Side-chain swaps in a minibinder against a bacterial four-helix bundle protein

The target is a bacterial four-helix bundle protein, possibly one domain of a longer chain. Its binding site is a mostly helical surface where a strip of leucine, isoleucine and valine side chains runs between charged and polar residues.

Target sequence: MTELELKERFKKFSIRIIKMVDSMPDTISGRAIGSQVVRSGTSPAANYRAACLGKSEKDFLNKLKMVEEELDETSHWLEVIMETGMLPENRVKPLYTECLELLKIIISSIVSTRKHLDCIK

Starting minibinder, 74 residues: SEEEEEREFLEWAIRLLIKVFGKDGDPELAKKFAKKFDKLIEKGKYKEAEKLFDKVLEIYEKNGSPEALKKFAQ

In silico complex, binder last:
Amino acid sequence: MTELELKERFKKFSIRIIKMVDSMPDTISGRAIGSQVVRSGTSPAANYRAACLGKSEKDFLNKLKMVEEELDETSHWLEVIMETGMLPENRVKPLYTECLELLKIIISSIVSTRKHLDCIK
Amino acid sequence: SEEEEEREFLEWAIRLLIKVFGKDGDPELAKKFAKKFDKLIEKGKYKEAEKLFDKVLEIYEKNGSPEALKKFAQ
């Protein structure tokens, strides 16, 4: 998977998160959780894009770690949304699946970036 | 030390992947791979653990399912 393909995949993920949040209930918990998941779920796209534009491989690695943390947090909020019934599971589950796939890709990228950094020291 | 940092990083990555893989719906498969990684780490076979990690990701990416990983785990 190329960097361009992954940027596009994160952008699509961000859009799906935004659309999901716009459907969340207008309740204290719906607004609170919606605010958290819209931040955590859209930041990966921005941070991955910034990682690809960075000047050093150390900066790239650091930004990938930020992406991992944001995806992990997003996976948590998606679980909570499903388990509370705030949205139907069939609306959220495909997005949750994509979140986990992106997380696996980012973990692989972090590991290979760290290996490359260790080789050139 | 750099070698100790590399090992700790690899262990972190492995644990996180196993966590994510368990969330993806097959905790028994995640448990099997956790055992394989633990044995390799205990024996100091960090390069083999790294290769296994890379292979697990490759198989999952190619097939998009746990079935190929179940066969590889055997």

The binder lays its first and third helices against the strip, which comprises target Leu100, Leu103, Ile107, Ile110 and Val111. Acidic Glu68, Asp72 and Glu79 lie on a neighbouring target helix. Each step makes a swap in the running best and is compared with it. All structures and outcomes described here come from prediction, and none has been measured.

Step 1 makes F9Y in the binder's first helix, and the design ranks worse. Phe9 rests against target Ile110, Val111 and Arg114, whereas the tyrosine variant cannot be placed reliably. The added hydroxyl may be unwelcome on this largely nonpolar patch.

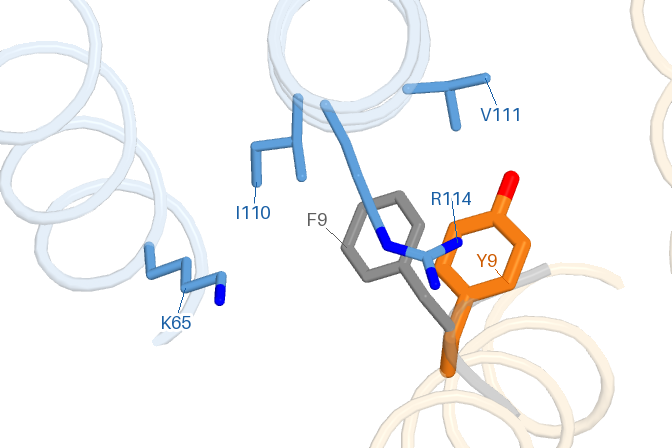
F9Y beside target Lys65, Ile110, Val111 and Arg114, with the old side chain in gray, the new one in orange and target residues in blue. Each close-up shows one of several predicted models, with close polar atoms joined by dashes; the text counts only contacts that most of the models share.

Step 2, Y60R in the third helix, gives a predicted loss. Binder Tyr60 hydrogen-bonds to target Glu101 and Lys104 and lies against the lysine. The arginine variant has no dependable pose, so lost ring packing and repulsion from Lys104 are only possible causes.

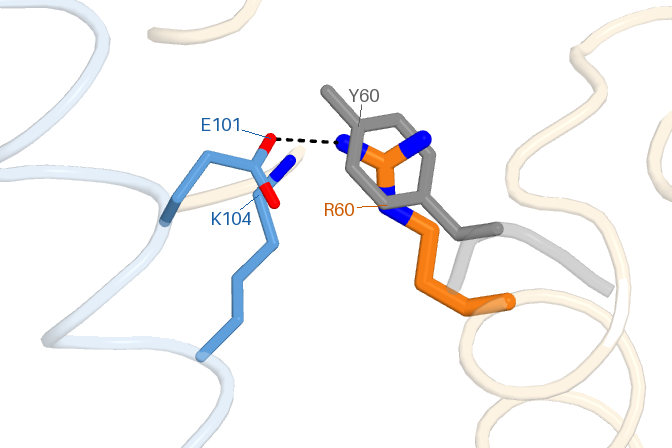
Y60R with target Glu101 and Lys104.

In step 3, W12S in the first helix is expected to hurt. Binder Trp12 covers target Ile110, which serine is probably too small and polar to do, although the variant's placement is uncertain. The starting design remains the running best.

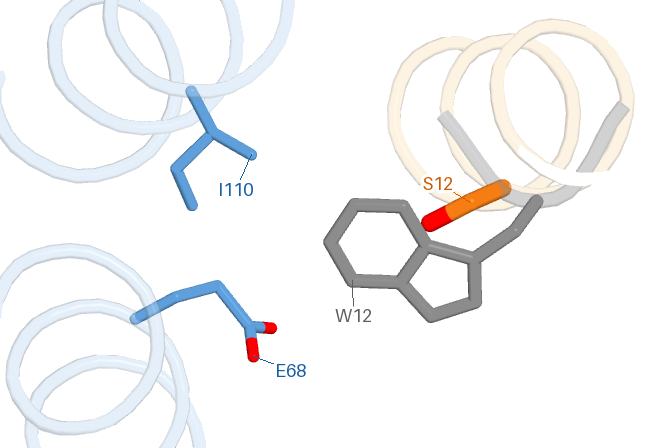
W12S laid onto the earlier design's pose, with target Glu68 and Ile110.

Step 4 makes V20L in the first helix and brings a large predicted gain. Like valine, the leucine contacts target Leu100, Leu103 and Lys104, so its longer side chain presumably fills the same space more snugly. Elsewhere, binder Glu2 gains a salt bridge with target Lys121, and target Lys104 exchanges its salt bridge with binder Asp24 for a backbone hydrogen bond with Tyr60. The swap is carried forward.

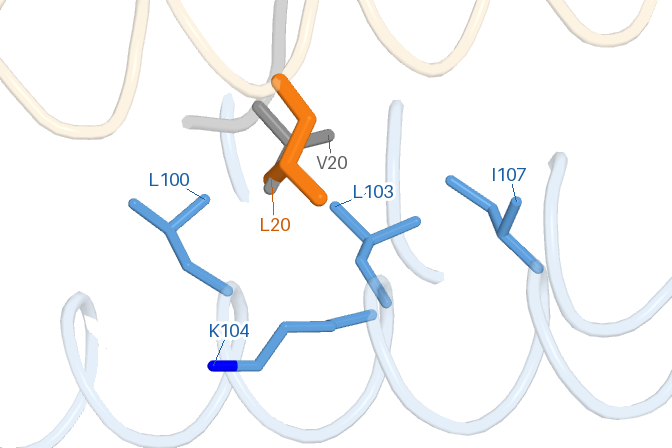
V20L among target Leu100, Leu103, Lys104 and Ile107.

With E61V in the third helix, step 5 ranks higher. Binder Glu61 hydrogen-bonds to target Ser108, while valine only grazes Ser108 and Lys104. The backbone hydrogen bond with that lysine shifts from binder Tyr60 to Gly64. Removing a charge beside the nonpolar strip may help, though the contacts offer no clear explanation. Val61 joins Leu20 in the running best.

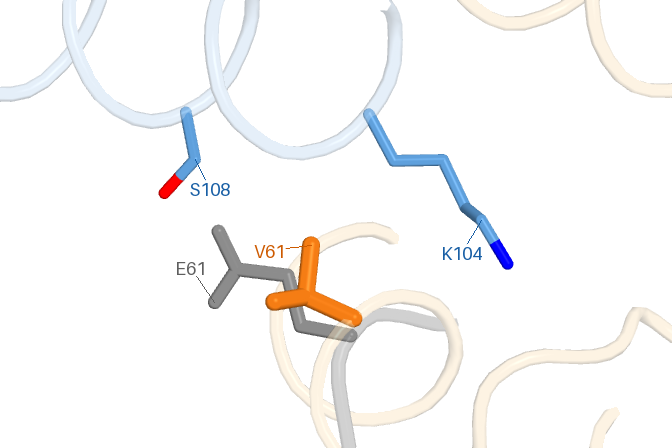
E61V next to target Lys104 and Ser108.

Step 6, L20E, ranks far worse. Binder Leu20 nestles against target Leu100, Leu103 and Lys104, and with glutamate the complex has no trustworthy arrangement. Burying a carboxylate among leucines would strip it of water, which probably costs more than the nearby lysine could repay.

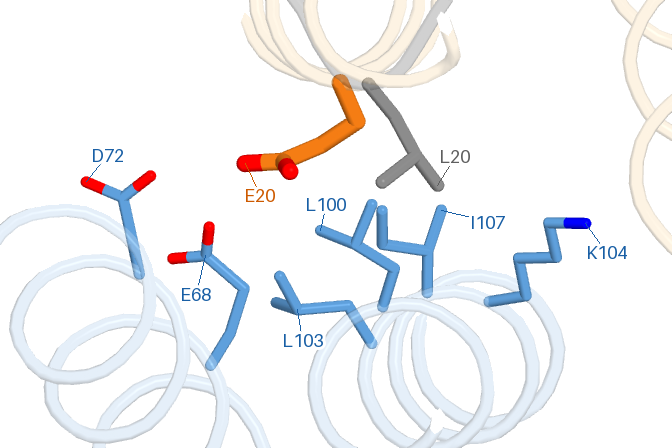
L20E with target Glu68, Asp72, Leu100, Leu103, Lys104 and Ile107.

Step 7 tries F53V in the third helix, for a large predicted loss. The ring of binder Phe53 reaches target Val111, but valine makes no lasting contact with the target. A salt bridge appears between binder Glu6 and target Arg114, and the Gly64 hydrogen bond disappears. Valine seems too short to span the gap, and Phe53 stays.

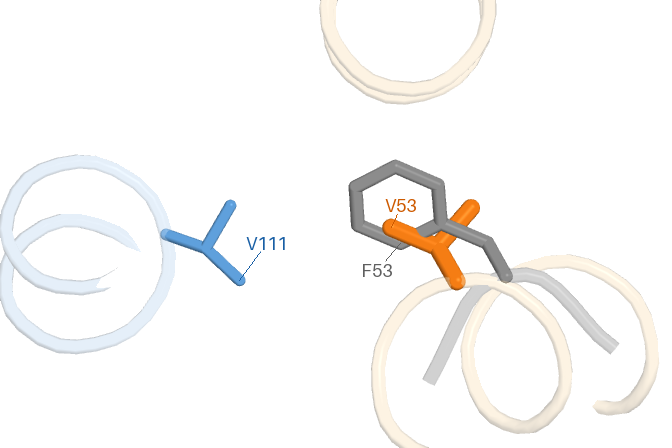
F53V opposite target Val111.

E50S, in step 8, leaves the ranking about level and is not kept. In the running best, Glu50 of the third helix only brushes target Lys115, and serine has no consistent partner. There is apparently little to lose at this edge.

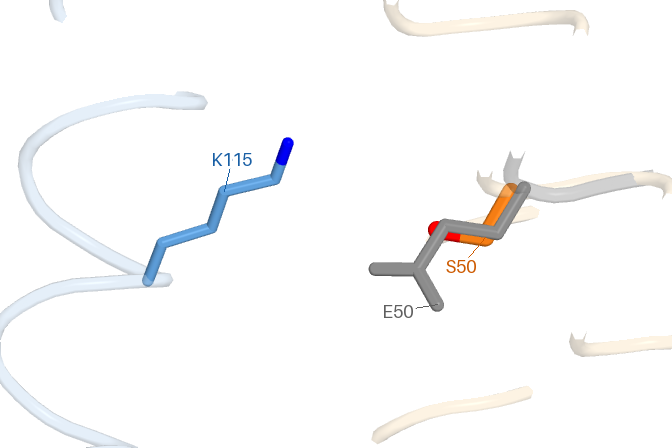
E50S near target Lys115.

Step 9 introduces K23R in the first helix, which is expected to hurt greatly. Binder Lys23 forms a salt bridge with target Glu79, a hydrogen bond with Ser75 and a backbone hydrogen bond with Tyr96, while lying against Ser75 and Leu100. Arginine keeps much of this and adds a salt bridge with Asp72, but loses the Tyr96 bond and the close fit against Ser75. Its broad, flat tip may suit this niche poorly, though the contacts hardly account for so large a drop.

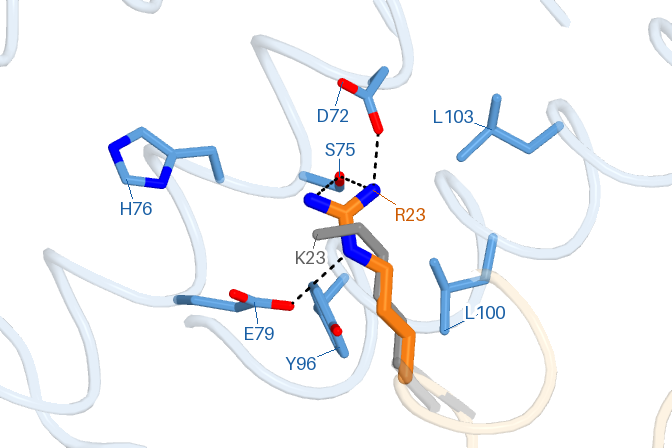
K23R among target Asp72, Ser75, Glu79, Tyr96 and Leu100.

At step 10, L57N in the third helix ranks far lower. Binder Leu57 leans on target Val111, whereas asparagine holds no stable contact. The hydrogen bonds from binder Lys23 to target Ser75 and from binder Gly64 to target Lys104 also go. Since the two side chains are similar in size, the polarity of the amide is the likelier problem.

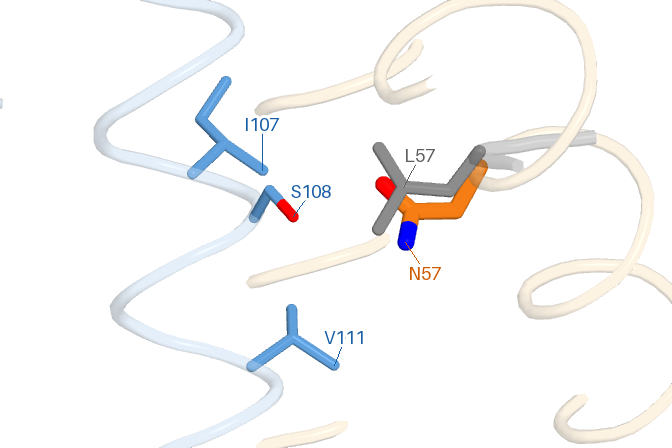
L57N facing target Ile107, Ser108 and Val111.

Step 11 makes L16A in the first helix, with no clear change in rank. Binder Leu16 touches target Glu68 and Ile107, and alanine retains only Ile107. The Gly64 hydrogen bond is lost, but binder Phe9 now meets target Lys65 and binder Trp12 meets Glu68, which may compensate. The running best keeps leucine.

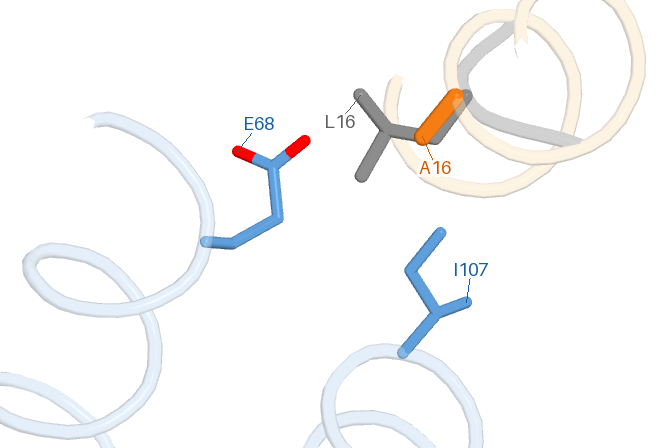
L16A with target Glu68 and Ile107.

Step 12, E6K in the first helix, ranks about the same. Binder Glu6 sits close to the like charge of target Asp118. Lysine settles against that aspartate without forming a salt bridge, and binder Lys23 loses its hydrogen bond to target Ser75. Water may screen the charges here enough that reversal matters little. The swap is dropped.

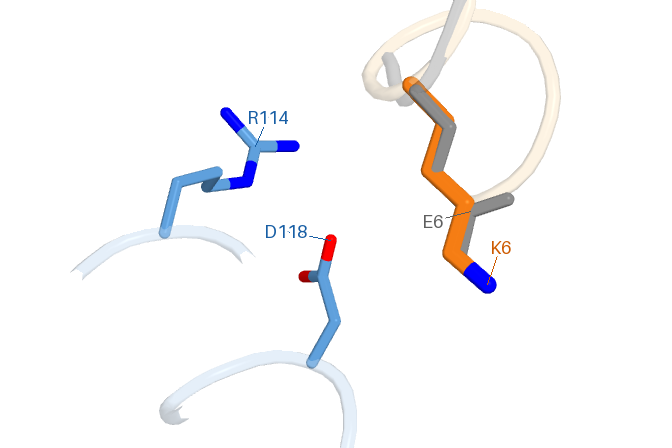
E6K beside target Arg114 and Asp118.

In step 13, L20G produces a large predicted loss. Glycine has no side chain to replace the leucine's contacts with target Leu100, Leu103 and Lys104, and that lysine now hydrogen-bonds to binder Asn63 instead of Gly64. The swap probably leaves a cavity and may also loosen the helix.

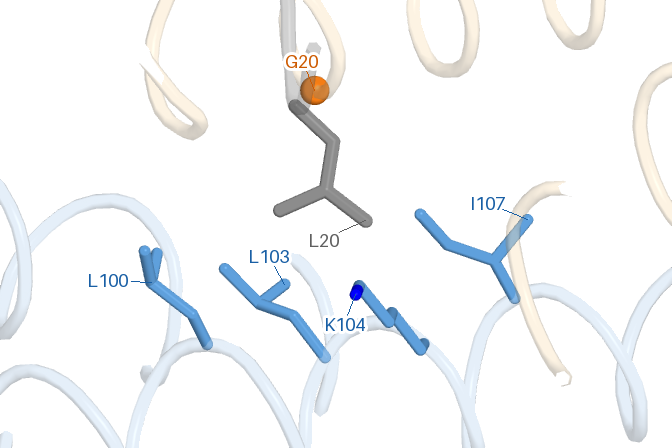
L20G among target Leu100, Leu103, Lys104 and Ile107.

Step 14 tests L20Q, and the design ranks far lower. Glutamine only skims target Leu100, Leu103 and Lys104, where leucine fits closely. Taken with valine, glutamate and glycine, this suggests that binder position 20 needs both sufficient reach and a nonpolar surface.

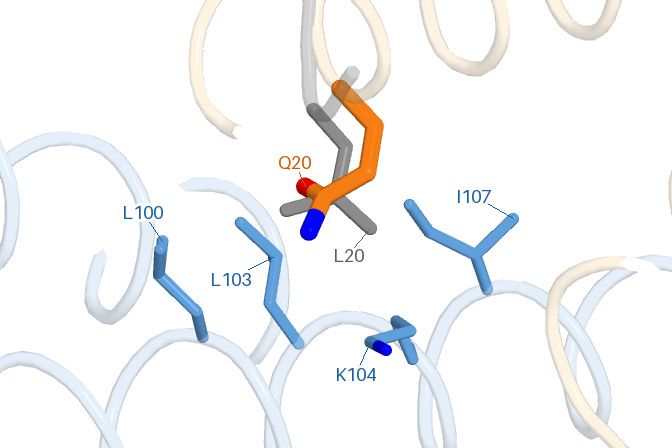
L20Q facing target Leu100, Leu103, Lys104 and Ile107.

L16W, in step 15, is expected to hurt badly. Tryptophan keeps the leucine's contacts with target Glu68 and Ile107, hydrogen-bonds to Glu68, and extends to Asp72 and Leu103. However, binder Leu20 comes away from target Leu100 and the Gly64 hydrogen bond is lost. Because alanine is tolerated here, the likely trouble is excess bulk that disturbs the fit of Leu20 a turn away.

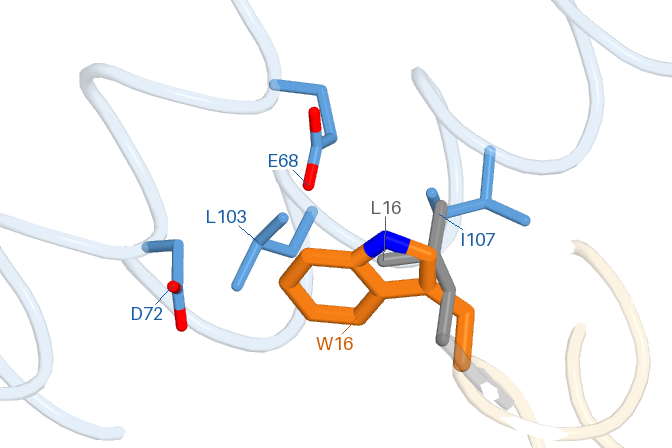
L16W with target Glu68, Asp72, Leu103 and Ile107.

Step 16 places D26L in the loop after the binder's first helix and yields a predicted gain. Neither residue stays in touch with the target, and the Gly64 hydrogen bond to target Lys104 is lost, so the contacts do not explain the result. An effect on the binder's own loop is possible. Leu26 is carried forward with Leu20 and Val61.

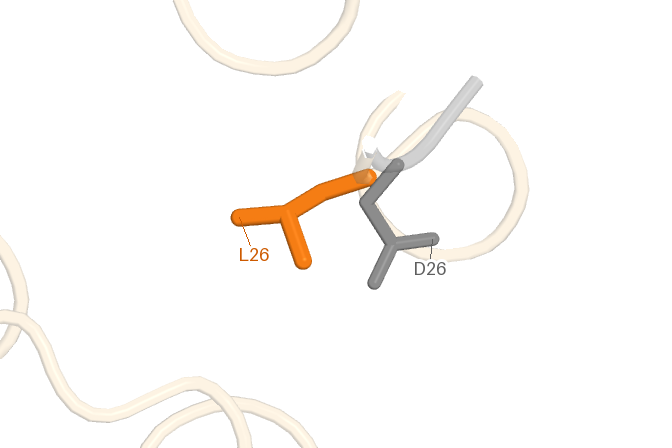
D26L in the binder, with no target residue close enough to be drawn.

Step 17 applies L16A to this updated running best, and the rank is essentially unchanged. Alanine gives up target Glu68 and only just reaches Ile107, while binder Trp12 picks up Glu68 and binder Lys23 presses against target Ser75. The leucine's bulk again seems dispensable, but the swap is not adopted.

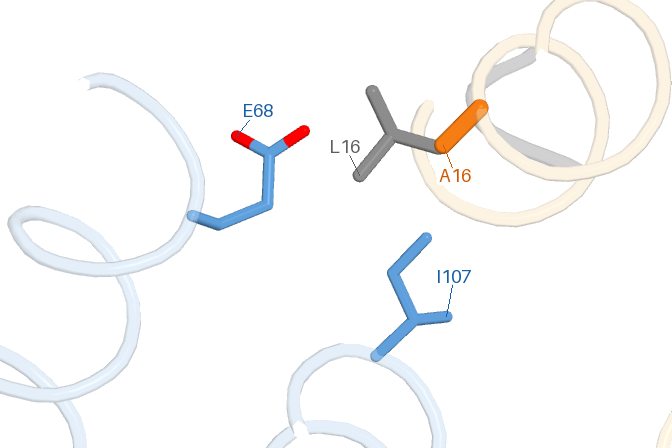
L16A beside target Glu68 and Ile107.

With Y60D, step 18 ranks far worse. Binder Tyr60 lies along target Lys104, and aspartate keeps contact with that lysine while adding a salt bridge. Since arginine also ranks lower at this position, neither charge appears to substitute for the ring, which may be better at covering the lysine's hydrocarbon stem. A new contact between binder Glu50 and target Lys115 does not offset the loss.

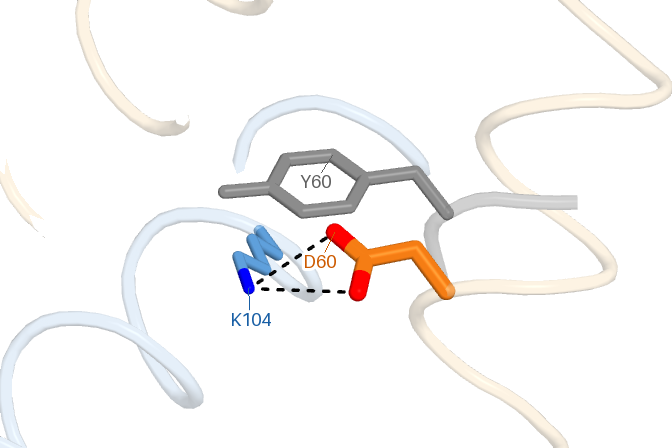
Y60D against target Lys104.

Step 19 makes E2R at the start of the first helix and is roughly neutral. The salt bridge from binder Glu2 to target Lys121 gives way to a hydrogen bond from arginine to the backbone of target Asp118. The exchange appears even, and the running best stands.

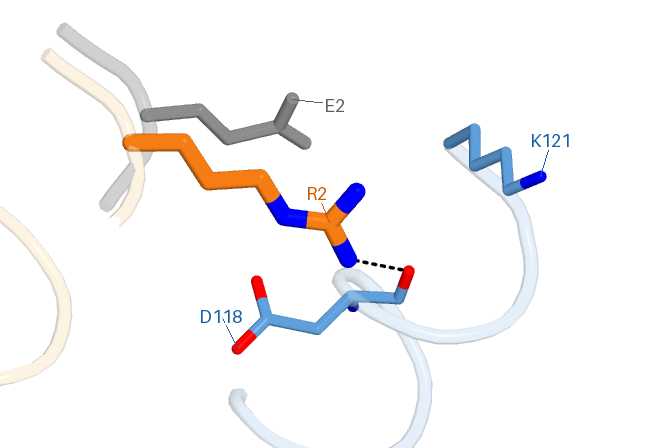
E2R near target Asp118 and Lys121.

The best design overall is that of step 16, V20L/D26L/E61V. It ranks far better than the start and has a confidently predicted interface.

Final sequence: SEEEEEREFLEWAIRLLIKLFGKDGLPELAKKFAKKFDKLIEKGKYKEAEKLFDKVLEIYVKNGSPEALKKFAQ

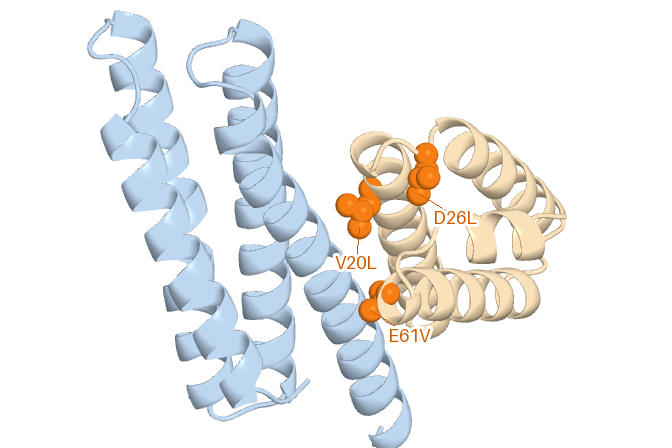
The whole final complex, with the target in pale blue, the binder in pale orange and the V20L/D26L/E61V side chains as orange spheres.

Against this target, the predictions favor well-fitted nonpolar side chains along the hydrophobic strip. The clearest case is binder Leu20, which in the final model meets target Leu100, Leu103, Lys104 and Ile107. Binder Phe9 and Trp12 cover the region around target Ile110, and binder Phe53 and Leu57 cover Val111 and Ser108. Beside target Lys104, the predictions prefer tyrosine at binder position 60 and valine over glutamate at 61. They also prefer leucine to aspartate at loop position 26, without any direct contact.

At the polar rim, the predictions favor lysine over arginine at binder position 23, facing target Ser75 and Glu79. Binder Lys19, Asp24 and Asp54 form modelled salt bridges with target Asp72, Lys104 and Lys115, respectively, though no swap tests them. The swaps tried at binder positions 2, 6 and 50 matter little, and position 16 accepts leucine or alanine. The changes to avoid, by these predictions, are shrinking the nonpolar anchors or making them more polar, placing a charge at 20 or 60, and crowding position 16 with tryptophan, even when such a swap adds a hydrogen bond or salt bridge.